Side-chain substitutions in a minibinder against 3-dehydroquinate dehydratase

A tryptophan ends the chain of 3-dehydroquinate dehydratase from Acidovorax sp. and borders the site addressed here, a largely nonpolar surface beside an exposed strand edge. A 91-residue minibinder lays its second helix on that surface and pairs a short strand with the edge. The structures and binding effects described here may be plausible, but all are computed and none is measured.

Target sequence: MTKTVYVLNGPNLNLLGTREPQVYGSQTLADVEQLCTAACARHGLALVFRQSNHEGALVDWIHEAGRLHAAGQLAGVVLNAAAYTHTSVALLDAVKGTGVPVVELHISNVHARESFRHHSYLAGAARAVMCGFGVQGYALAIDGLAQW

Starting binder: GAKKAAKELLKIMRAFLKELKKDAKKDKEANFAKVIVKDMIKQLKRIRGNEKKARPGIKAFRKARKDFKKQKKNGEPFKLVLLQDKYSKND

Folding the sequences together gives this model.
């Protein structure tokens, strides 16, 4: 009945708002969760909001979302995999294997980190990729998933 | 200036929105992109002082429009890719 959005955050995003605020701004992951909660409320969606530094935890959560997807209960996944974007075949395979609709999201300007050109493993399996819209990218992604 | 860049971005987003609307009923990916673009138009109109994001947005949305037309012409599923470029530190 009520569909769920999973918002999954990779390594070091628990430090958002305290690390390099001149680059990423002052908003914390708790502020991001509030934005996501409000976005989900606008659409009558349930929210699962999680962060981990551990690749396996993110894989398991994609599998969890996959079970909701198979049951017709998933609106989609907003995945900010952080560094794992550029390294994780495991996350790629989890997204492919479950078929969950994923929006790949990045808060920061990856050009300052030079990694932009090092290929995203997730982009090939993601339904959309959004980079450089700050924390509002999360709310935008949810709005898109709600109408998908 | 920055005000001119914001006006240019809005023009590009409105044109893209019009193109996406034509396909949105039959193409879930176009519908997803339509919602995102519509939402961003609203945000840009409400927050006039957001000009530093306008120039990278111009490139991102021009690319997304070009990709949409190419993928549609080739019969490929559309994938929305919005990468906001920054001034590169070109040496």
């Amino acid at each position: 009945m009520t569909k769920t959005v999973y918002v999954l955050n990779g390594p070091n995003l628990n430090l958002l708002g305290t690390r390099e605020p001149q680059v990423y701004g002052s908003q914390t992951l708790a502020d991001v969760e509030q934005l996501c909660t409000a976005a989900c409320a606008r659409h009558g969606l349930a929210l699962v909001f999680r962060q981990s530094n551990h690749e396996g935890a993110l894989v398991d959560w994609i599998h969890e979302a996959g079970r909701l997807h198979a049951a017709g209960q998933l609106a989609g996944v907003v995945l900010n995999a952080a560094a794992y974007t550029h390294t994780s075949v495991a996350l790629l395979d989890a997204v492919k294997g479950t078929g969950v609709p994923v929006v790949e999201l990045h808060i920061s300007n990856v050009h300052a980190r030079e990694s932009f050109r090092h290929h995203s493993y997730l982009a090939g399996a993601a339904r959309a990729v959004m980079c450089g819209f700050g924390v509002q990218g999360y709310a935008l992604a949810i709005d898109g998933l709600a109408q998908w | 200036g920055a005000k001119k860049a914001a006006k240019e971005l809005l023009k590009i987003m409105r044109a893209f929105l019009k193109e996406l609307k034509k396909d949105a009923k039959k193409d879930k990916e176009a519908n997803f992109a339509k919602v995102i673009v519509k939402d961003m138009i609203k945000q840009l109109k409400r927050i006039r002082g957001n000009e530093k994001k306008a120039r990278p947005g111009i490139k991102a949305f021009r690319k997304a429009r070009k990709d949409f037309k190419k993928q549609k012409k080739n019969g490929e599923p559309f994938k929305l890719v919005l990468l906001q470029d920054k001034y590169s530190k070109n040496d």

Each candidate is made from the working design, the best so far, and compared with it. Substituted residues always belong to the binder, and the residues they touch belong to the target.

1. Asn31His replaces a second-helix residue that hydrogen bonds to the backbone of target Gln147, and Phe61His a third-helix residue that grazes Phe133. Predicted binding is greatly reduced. No reliable bound arrangement emerges, so contacts cannot show which substitution is responsible.

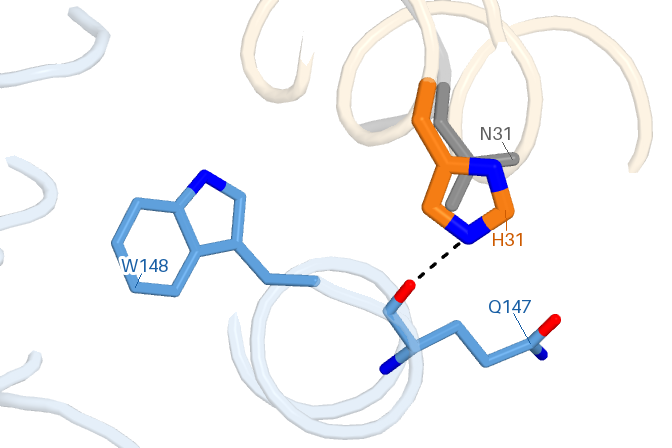
Asn31His near target Gln147 and Trp148, with the old side chain gray, the new one orange and target residues blue. The close-ups each come from a single predicted structure, whose polar contacts are dashed; the description keeps to bonds found in a majority of the models.

2. Lys53Arg changes a third-helix residue with no lasting target contact, while Leu80Arg changes a loop residue whose backbone pairs with target Val129. Predicted affinity is far lower, and the binder cannot be placed with confidence. Lysine to arginine is conservative, so the new charge beside the pairing strand is the likelier cause.

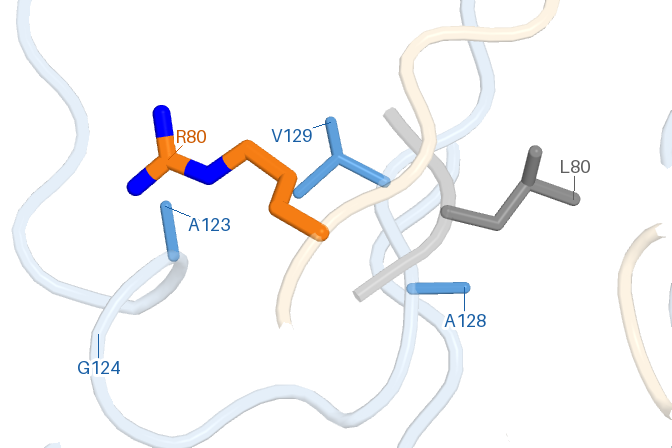
Leu80Arg beside target Ala123, Gly124, Ala128 and Val129.

3. Glu29Gly and Met40Arg both fall in the second helix. Glu29 forms a salt bridge with target Arg127 and rests against Trp148, while Met40 lies on Phe133 and Leu140. Predicted binding is greatly improved, and this candidate becomes the working design. Gly29 only brushes Trp148, Arg40 keeps the methionine's partners, and binder Phe32 now reaches target Met130. Removing the glutamate may let the helix settle better while arginine's hydrocarbon stem stands in for methionine, but neither substitution can be credited alone.

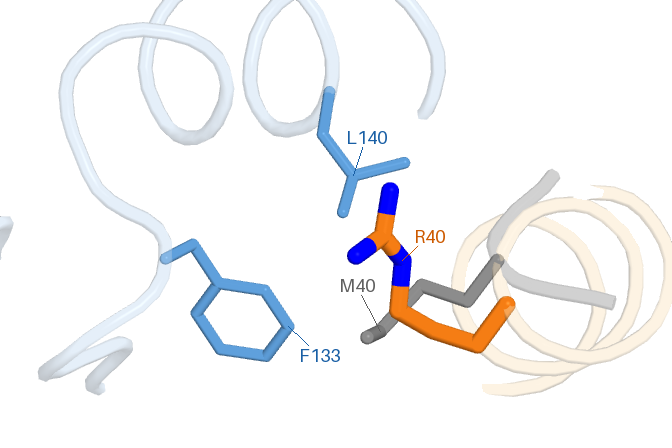
Met40Arg against target Phe133 and Leu140.

4. Leu80Phe enlarges the residue paired with target Val129, and Lys89Asp reverses the charge of a tail residue that skims Arg113. Predicted binding is essentially unchanged, and neither is carried forward. Phe80 keeps the backbone bond, Asp89 has no persistent partner, and binder Ile36 gains contact with target Phe133. Position 80 seems to accept another large nonpolar side chain.

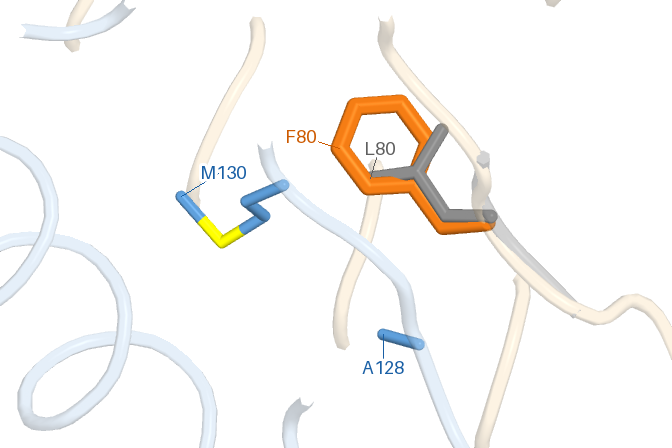
Leu80Phe near target Ala128 and Met130.

5. Lys79Thr shortens a loop residue that hydrogen bonds to the backbone of target Ala123 and Ala126, and Val81Gly alters a strand residue resting on Val129. The pair is expected to reduce affinity sharply. Thr79 touches target Arg127 but makes neither bond, and Gly81 hardly meets Val129. Threonine probably lacks the necessary reach, and glycine may also loosen the strand.

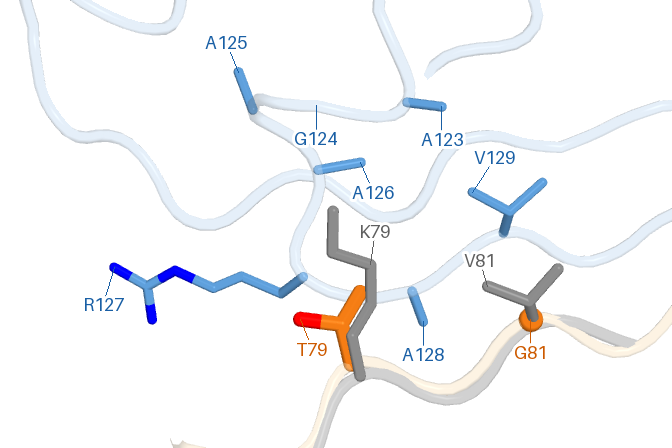
Lys79Thr and Val81Gly along the target segment from Ala123 to Val129.

6. Leu80Phe, at the backbone link to target Val129, now accompanies Leu83Ile, where the strand leucine touches His111 and Cys131. Predicted affinity stays about level, so the working design stands. Both new residues keep those partners. Binder Ile36 gains target Phe133, while binder Lys79 loses its bond to Ala126. Exchanging leucine for its isomer apparently offers this surface little new.

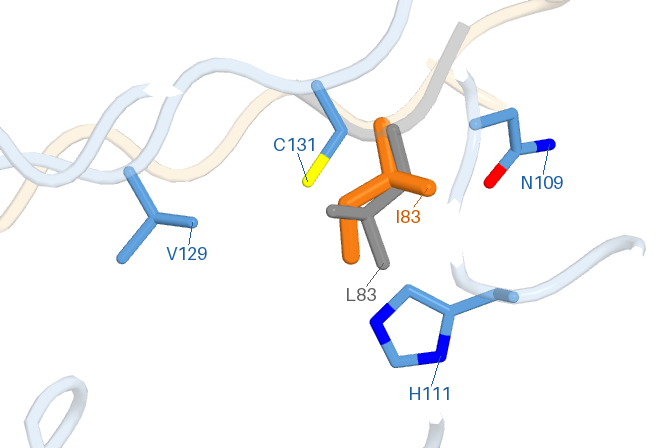
Leu83Ile among target Asn109, His111, Val129 and Cys131.

7. Pro56Ser alters a third-helix residue without a regular target partner, and Leu83Tyr puts a ring where leucine meets target His111 and Cys131. Predicted affinity is higher, and both substitutions join the working design. Tyr83 keeps the leucine's contacts and adds Val110 and Val129, whereas Ser56 just grazes Asn109. Binder Ile36 and Gln84 also gain target Phe133, and binder Lys86 gains Gly132. The ring's broader coverage is a plausible cause, although the serine may contribute.

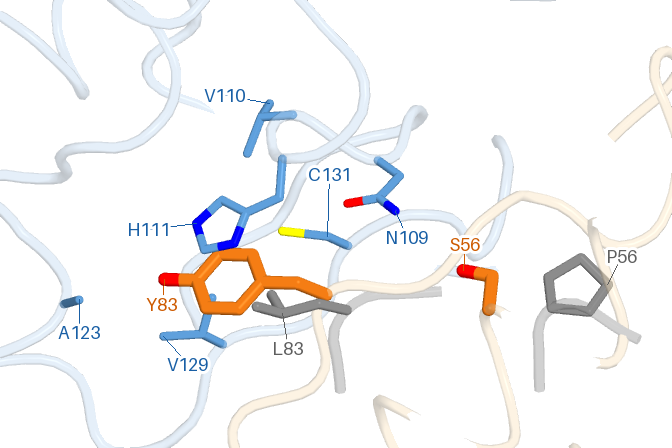
Leu83Tyr and Pro56Ser with target Asn109, Val110, His111, Val129 and Cys131.

8. Lys79Phe and Lys86Met replace lysines flanking the strand. Lys79 bonds to the backbone of target Ala123, Gly124 and Ala126 and touches Arg127. Lys86 bonds to the backbone of Val23 and lies against Ile107, Gly132 and Gly134. Predicted binding is reduced. Phe79 retains only Arg127, and Met86 only a faint touch on Gly132. Neither side chain can donate hydrogen bonds to backbone carbonyls, which probably outweighs new bonds from binder Gln84.

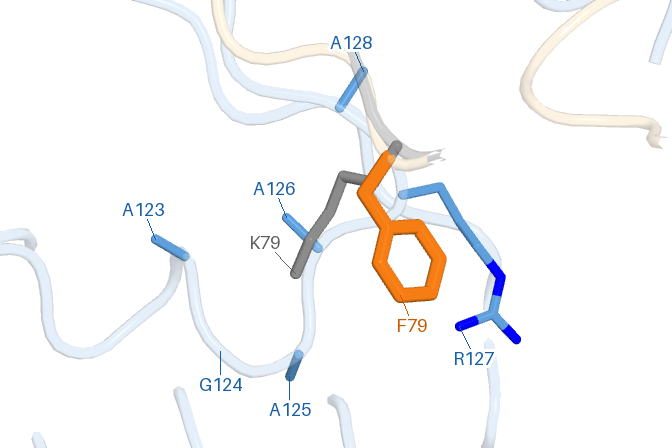
Lys79Phe beside the target segment from Ala123 to Ala128.

9. Lys28Phe changes a helix residue leaning on target Trp148, and Asp91Phe changes the binder's last residue, which lightly touches Tyr24, Ile107 and Phe133 through Val135. Modelled affinity is much lower. Without a dependable structure of the complex, the cause remains open.

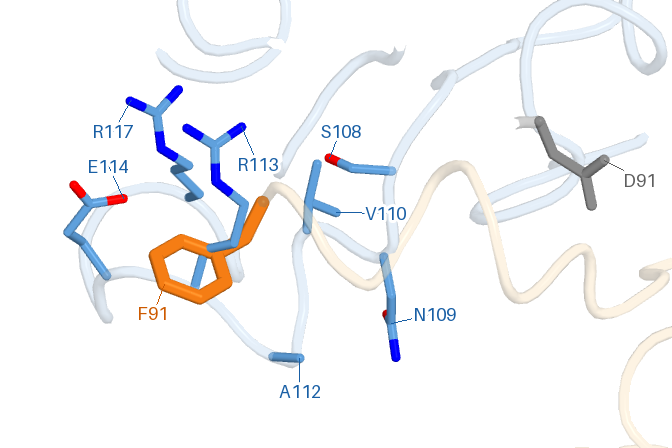
Asp91Phe, laid onto the working design's pose, near target Ser108, Asn109, Arg113 and Arg117.

10. Phe32Tyr adds a hydroxyl to the helix ring seated among target Val103, Ala128, Met130, Gly144, Leu145 and Trp148. Gln84Glu adds charge to a strand residue that pairs with Cys131 and touches Gly132 and Phe133. Together they are expected to reduce affinity greatly. Tyr32 keeps the same neighbours and Glu84 stays paired, but binder Ile36 loses target Phe133, Tyr83 loses Val110, and binder Asp39 sits near the like charge of target Asp143. Burying a hydroxyl in a nonpolar pocket could be costly, as could the added charge.

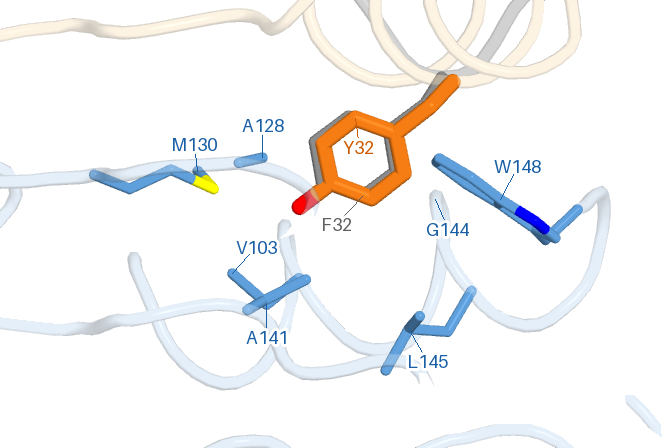
Phe32Tyr among target Val103, Ala128, Met130, Leu145 and Trp148.

11. Tyr83Gln replaces the ring covering target Val110, His111, Val129 and Cys131, and Lys86Arg replaces the lysine bonded to the Val23 backbone. Predicted binding is about the same, and the working design is retained. Gln83 touches Cys131 and hydrogen bonds to His111. Arg86 gives up Val23 but keeps its other neighbours and adds Ser108. The new contacts may roughly offset the lost ones.

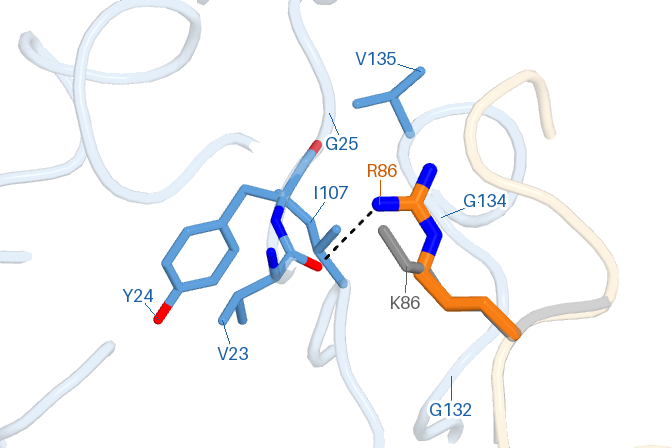
Lys86Arg near target Val23, Ile107, Gly132 and Gly134.

12. Ile36Gln changes a helix residue lying on target Met130, Phe133 and Leu140, while Lys86Thr shortens the lysine reaching Val23. This candidate has lower predicted affinity. Gln36 bonds to the Leu140 backbone but leaves Phe133, Thr86 merely skims Gly132, and binder Asp85 loses its bond to target Asn109. A polar group on a greasy patch and a shorter reach from the loop are both plausible costs.

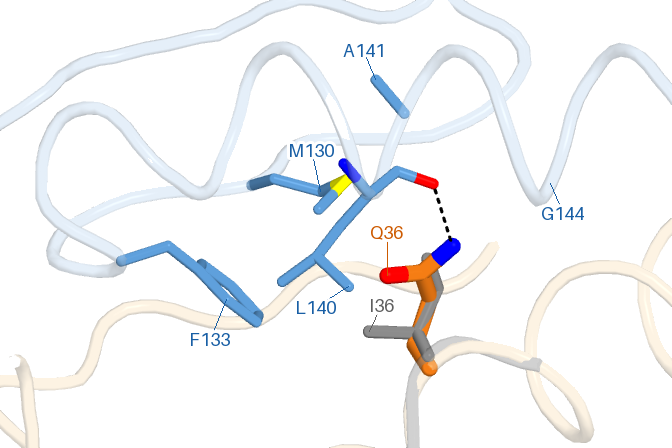
Ile36Gln against target Met130, Phe133 and Leu140.

13. Phe32Leu alters the residue in the pocket beside target Trp148, and Lys86Ser the one spanning Val23, Ile107, Gly132 and Gly134. Computed binding is reduced. Leu32 touches only Gly144 and Trp148, while Ser86 keeps just Gly132, now with a backbone hydrogen bond. Leucine appears too small to fill the pocket, though the lost lysine contacts may matter too.

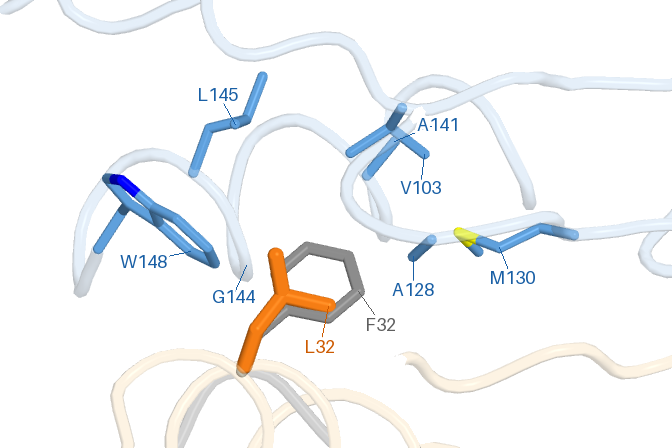
Phe32Leu among target Val103, Met130, Gly144 and Trp148.

14. Leu80Phe, at the residue paired with target Val129, is combined with Tyr83Asp, at the ring spread over Val110, His111, Val129 and Cys131. Predicted affinity is lower. Phe80 stays paired, and Asp83 bonds to His111 but loses both valines. Since Phe80 and the similarly bonded Gln83 appear in neutral candidates, aspartate's charge or shorter length is the likely problem.

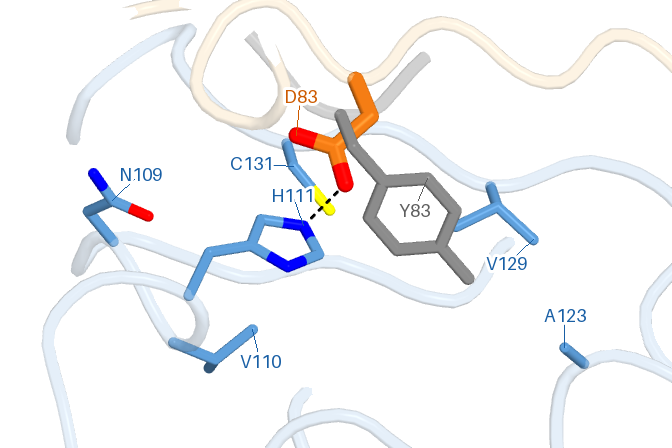
Tyr83Asp beside target Val110, His111, Val129 and Cys131.

15. Val81Phe enlarges the strand residue on target Val129, and Asp85Ser replaces the loop residue hydrogen bonded to Asn109. The combination is expected to reduce affinity. Phe81 adds Ala123, but Ser85 lacks the Asn109 bond, and binder Tyr83 slips off target Val110. Either the missing bond or crowding by the new ring could be responsible.

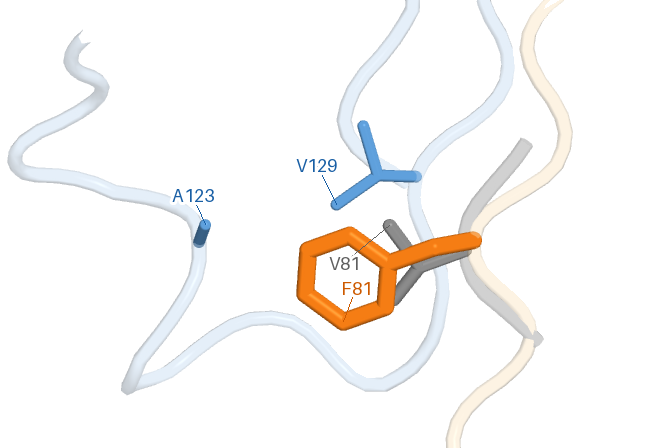
Val81Phe next to target Ala123 and Val129.

16. Leu82Met changes a strand residue that pairs with target Val129 and Cys131 and touches Phe133. Lys89Leu changes a tail residue now grazing Pro21 and Gly25. Predicted binding is reduced. Met82 preserves the leucine's contacts and Leu89 has no stable partner, which explains little. The cost may lie in the intervening loop, where binder Asp85 loses target Asn109 and Lys86 loses Gly132 and Gly134.

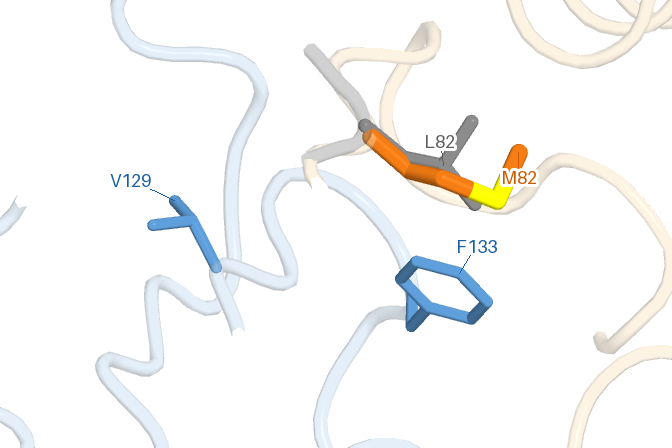
Leu82Met with target Val129 and Phe133.

17. Phe32His alters the ring in the pocket by target Trp148, and Ile36Trp alters its helix neighbour on Met130, Phe133 and Leu140. Predicted affinity falls steeply, and no trustworthy placement is found. A more polar ring in the pocket and a much bulkier one a turn away may keep the helix from seating.

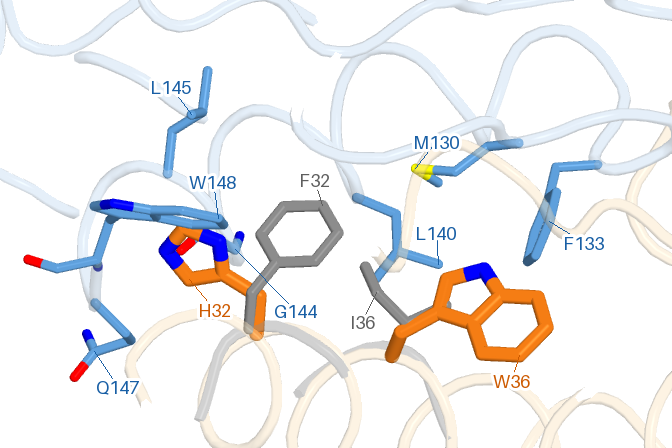
Phe32His and Ile36Trp, laid onto the working design's pose, with target Met130, Phe133, Leu140 and Trp148.

18. Leu80Ala trims the residue paired with target Val129, and Asp85Glu lengthens the one bonded to Asn109. Predicted binding is strongly reduced. Ala80 keeps its backbone bond, but Glu85 loses Asn109, binder Lys79 releases target Gly124 and Ala126, and binder Phe32 loses Leu145. Nonpolar bulk at position 80 may brace the loop, consistent with the arginine and phenylalanine candidates, although the glutamate could share the blame.

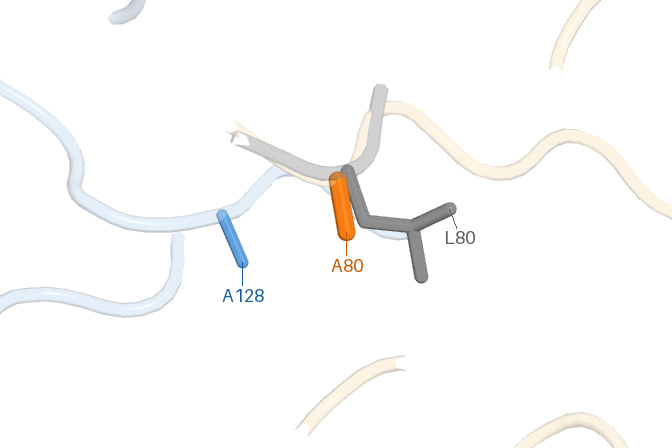
Leu80Ala near target Ala128.

The best design overall is candidate 7, which carries Glu29Gly, Met40Arg, Pro56Ser and Leu83Tyr. Its predicted affinity is far higher than that of the starting binder, and its interface is modelled with confidence.

Final binder: GAKKAAKELLKIMRAFLKELKKDAKKDKGANFAKVIVKDRIKQLKRIRGNEKKARSGIKAFRKARKDFKKQKKNGEPFKLVLYQDKYSKND

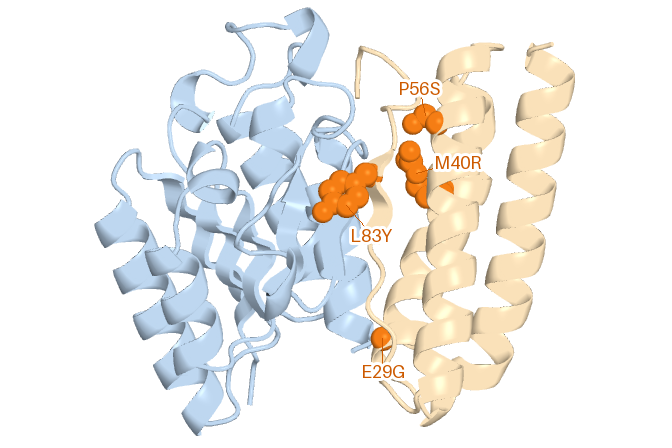
The final complex, with the target pale blue, the binder pale orange and side chains that differ from the start as orange spheres.

On the binder's helix, the predictions favor phenylalanine at position 32, filling the pocket beside target Trp148, and a medium-sized nonpolar residue such as isoleucine at 36. Binder Lys28, Asn31, Val35 and Asp39 line the same face, and Gly29 and Arg40 are favored as a pair.

Along the binder's strand, they favor backbone pairing of positions 80, 82 and 84 with target Val129 and Cys131. Leucine or phenylalanine suits 80, valine 81, leucine 82 and tyrosine 83, with Gln83 comparable when accompanied by Arg86. The flanking loops do best with long, positively charged side chains at 79 and 86, and with aspartate at 85 to meet target Asn109.

Because substitutions come in pairs, single-position preferences remain inferences. Within that limit, the predictions argue against smaller or more polar residues at 32, polar or very bulky ones at 36, arginine or alanine at 80, glycine or phenylalanine at 81, negative charge at 83 or 84, and short or nonpolar replacements for the flanking lysines.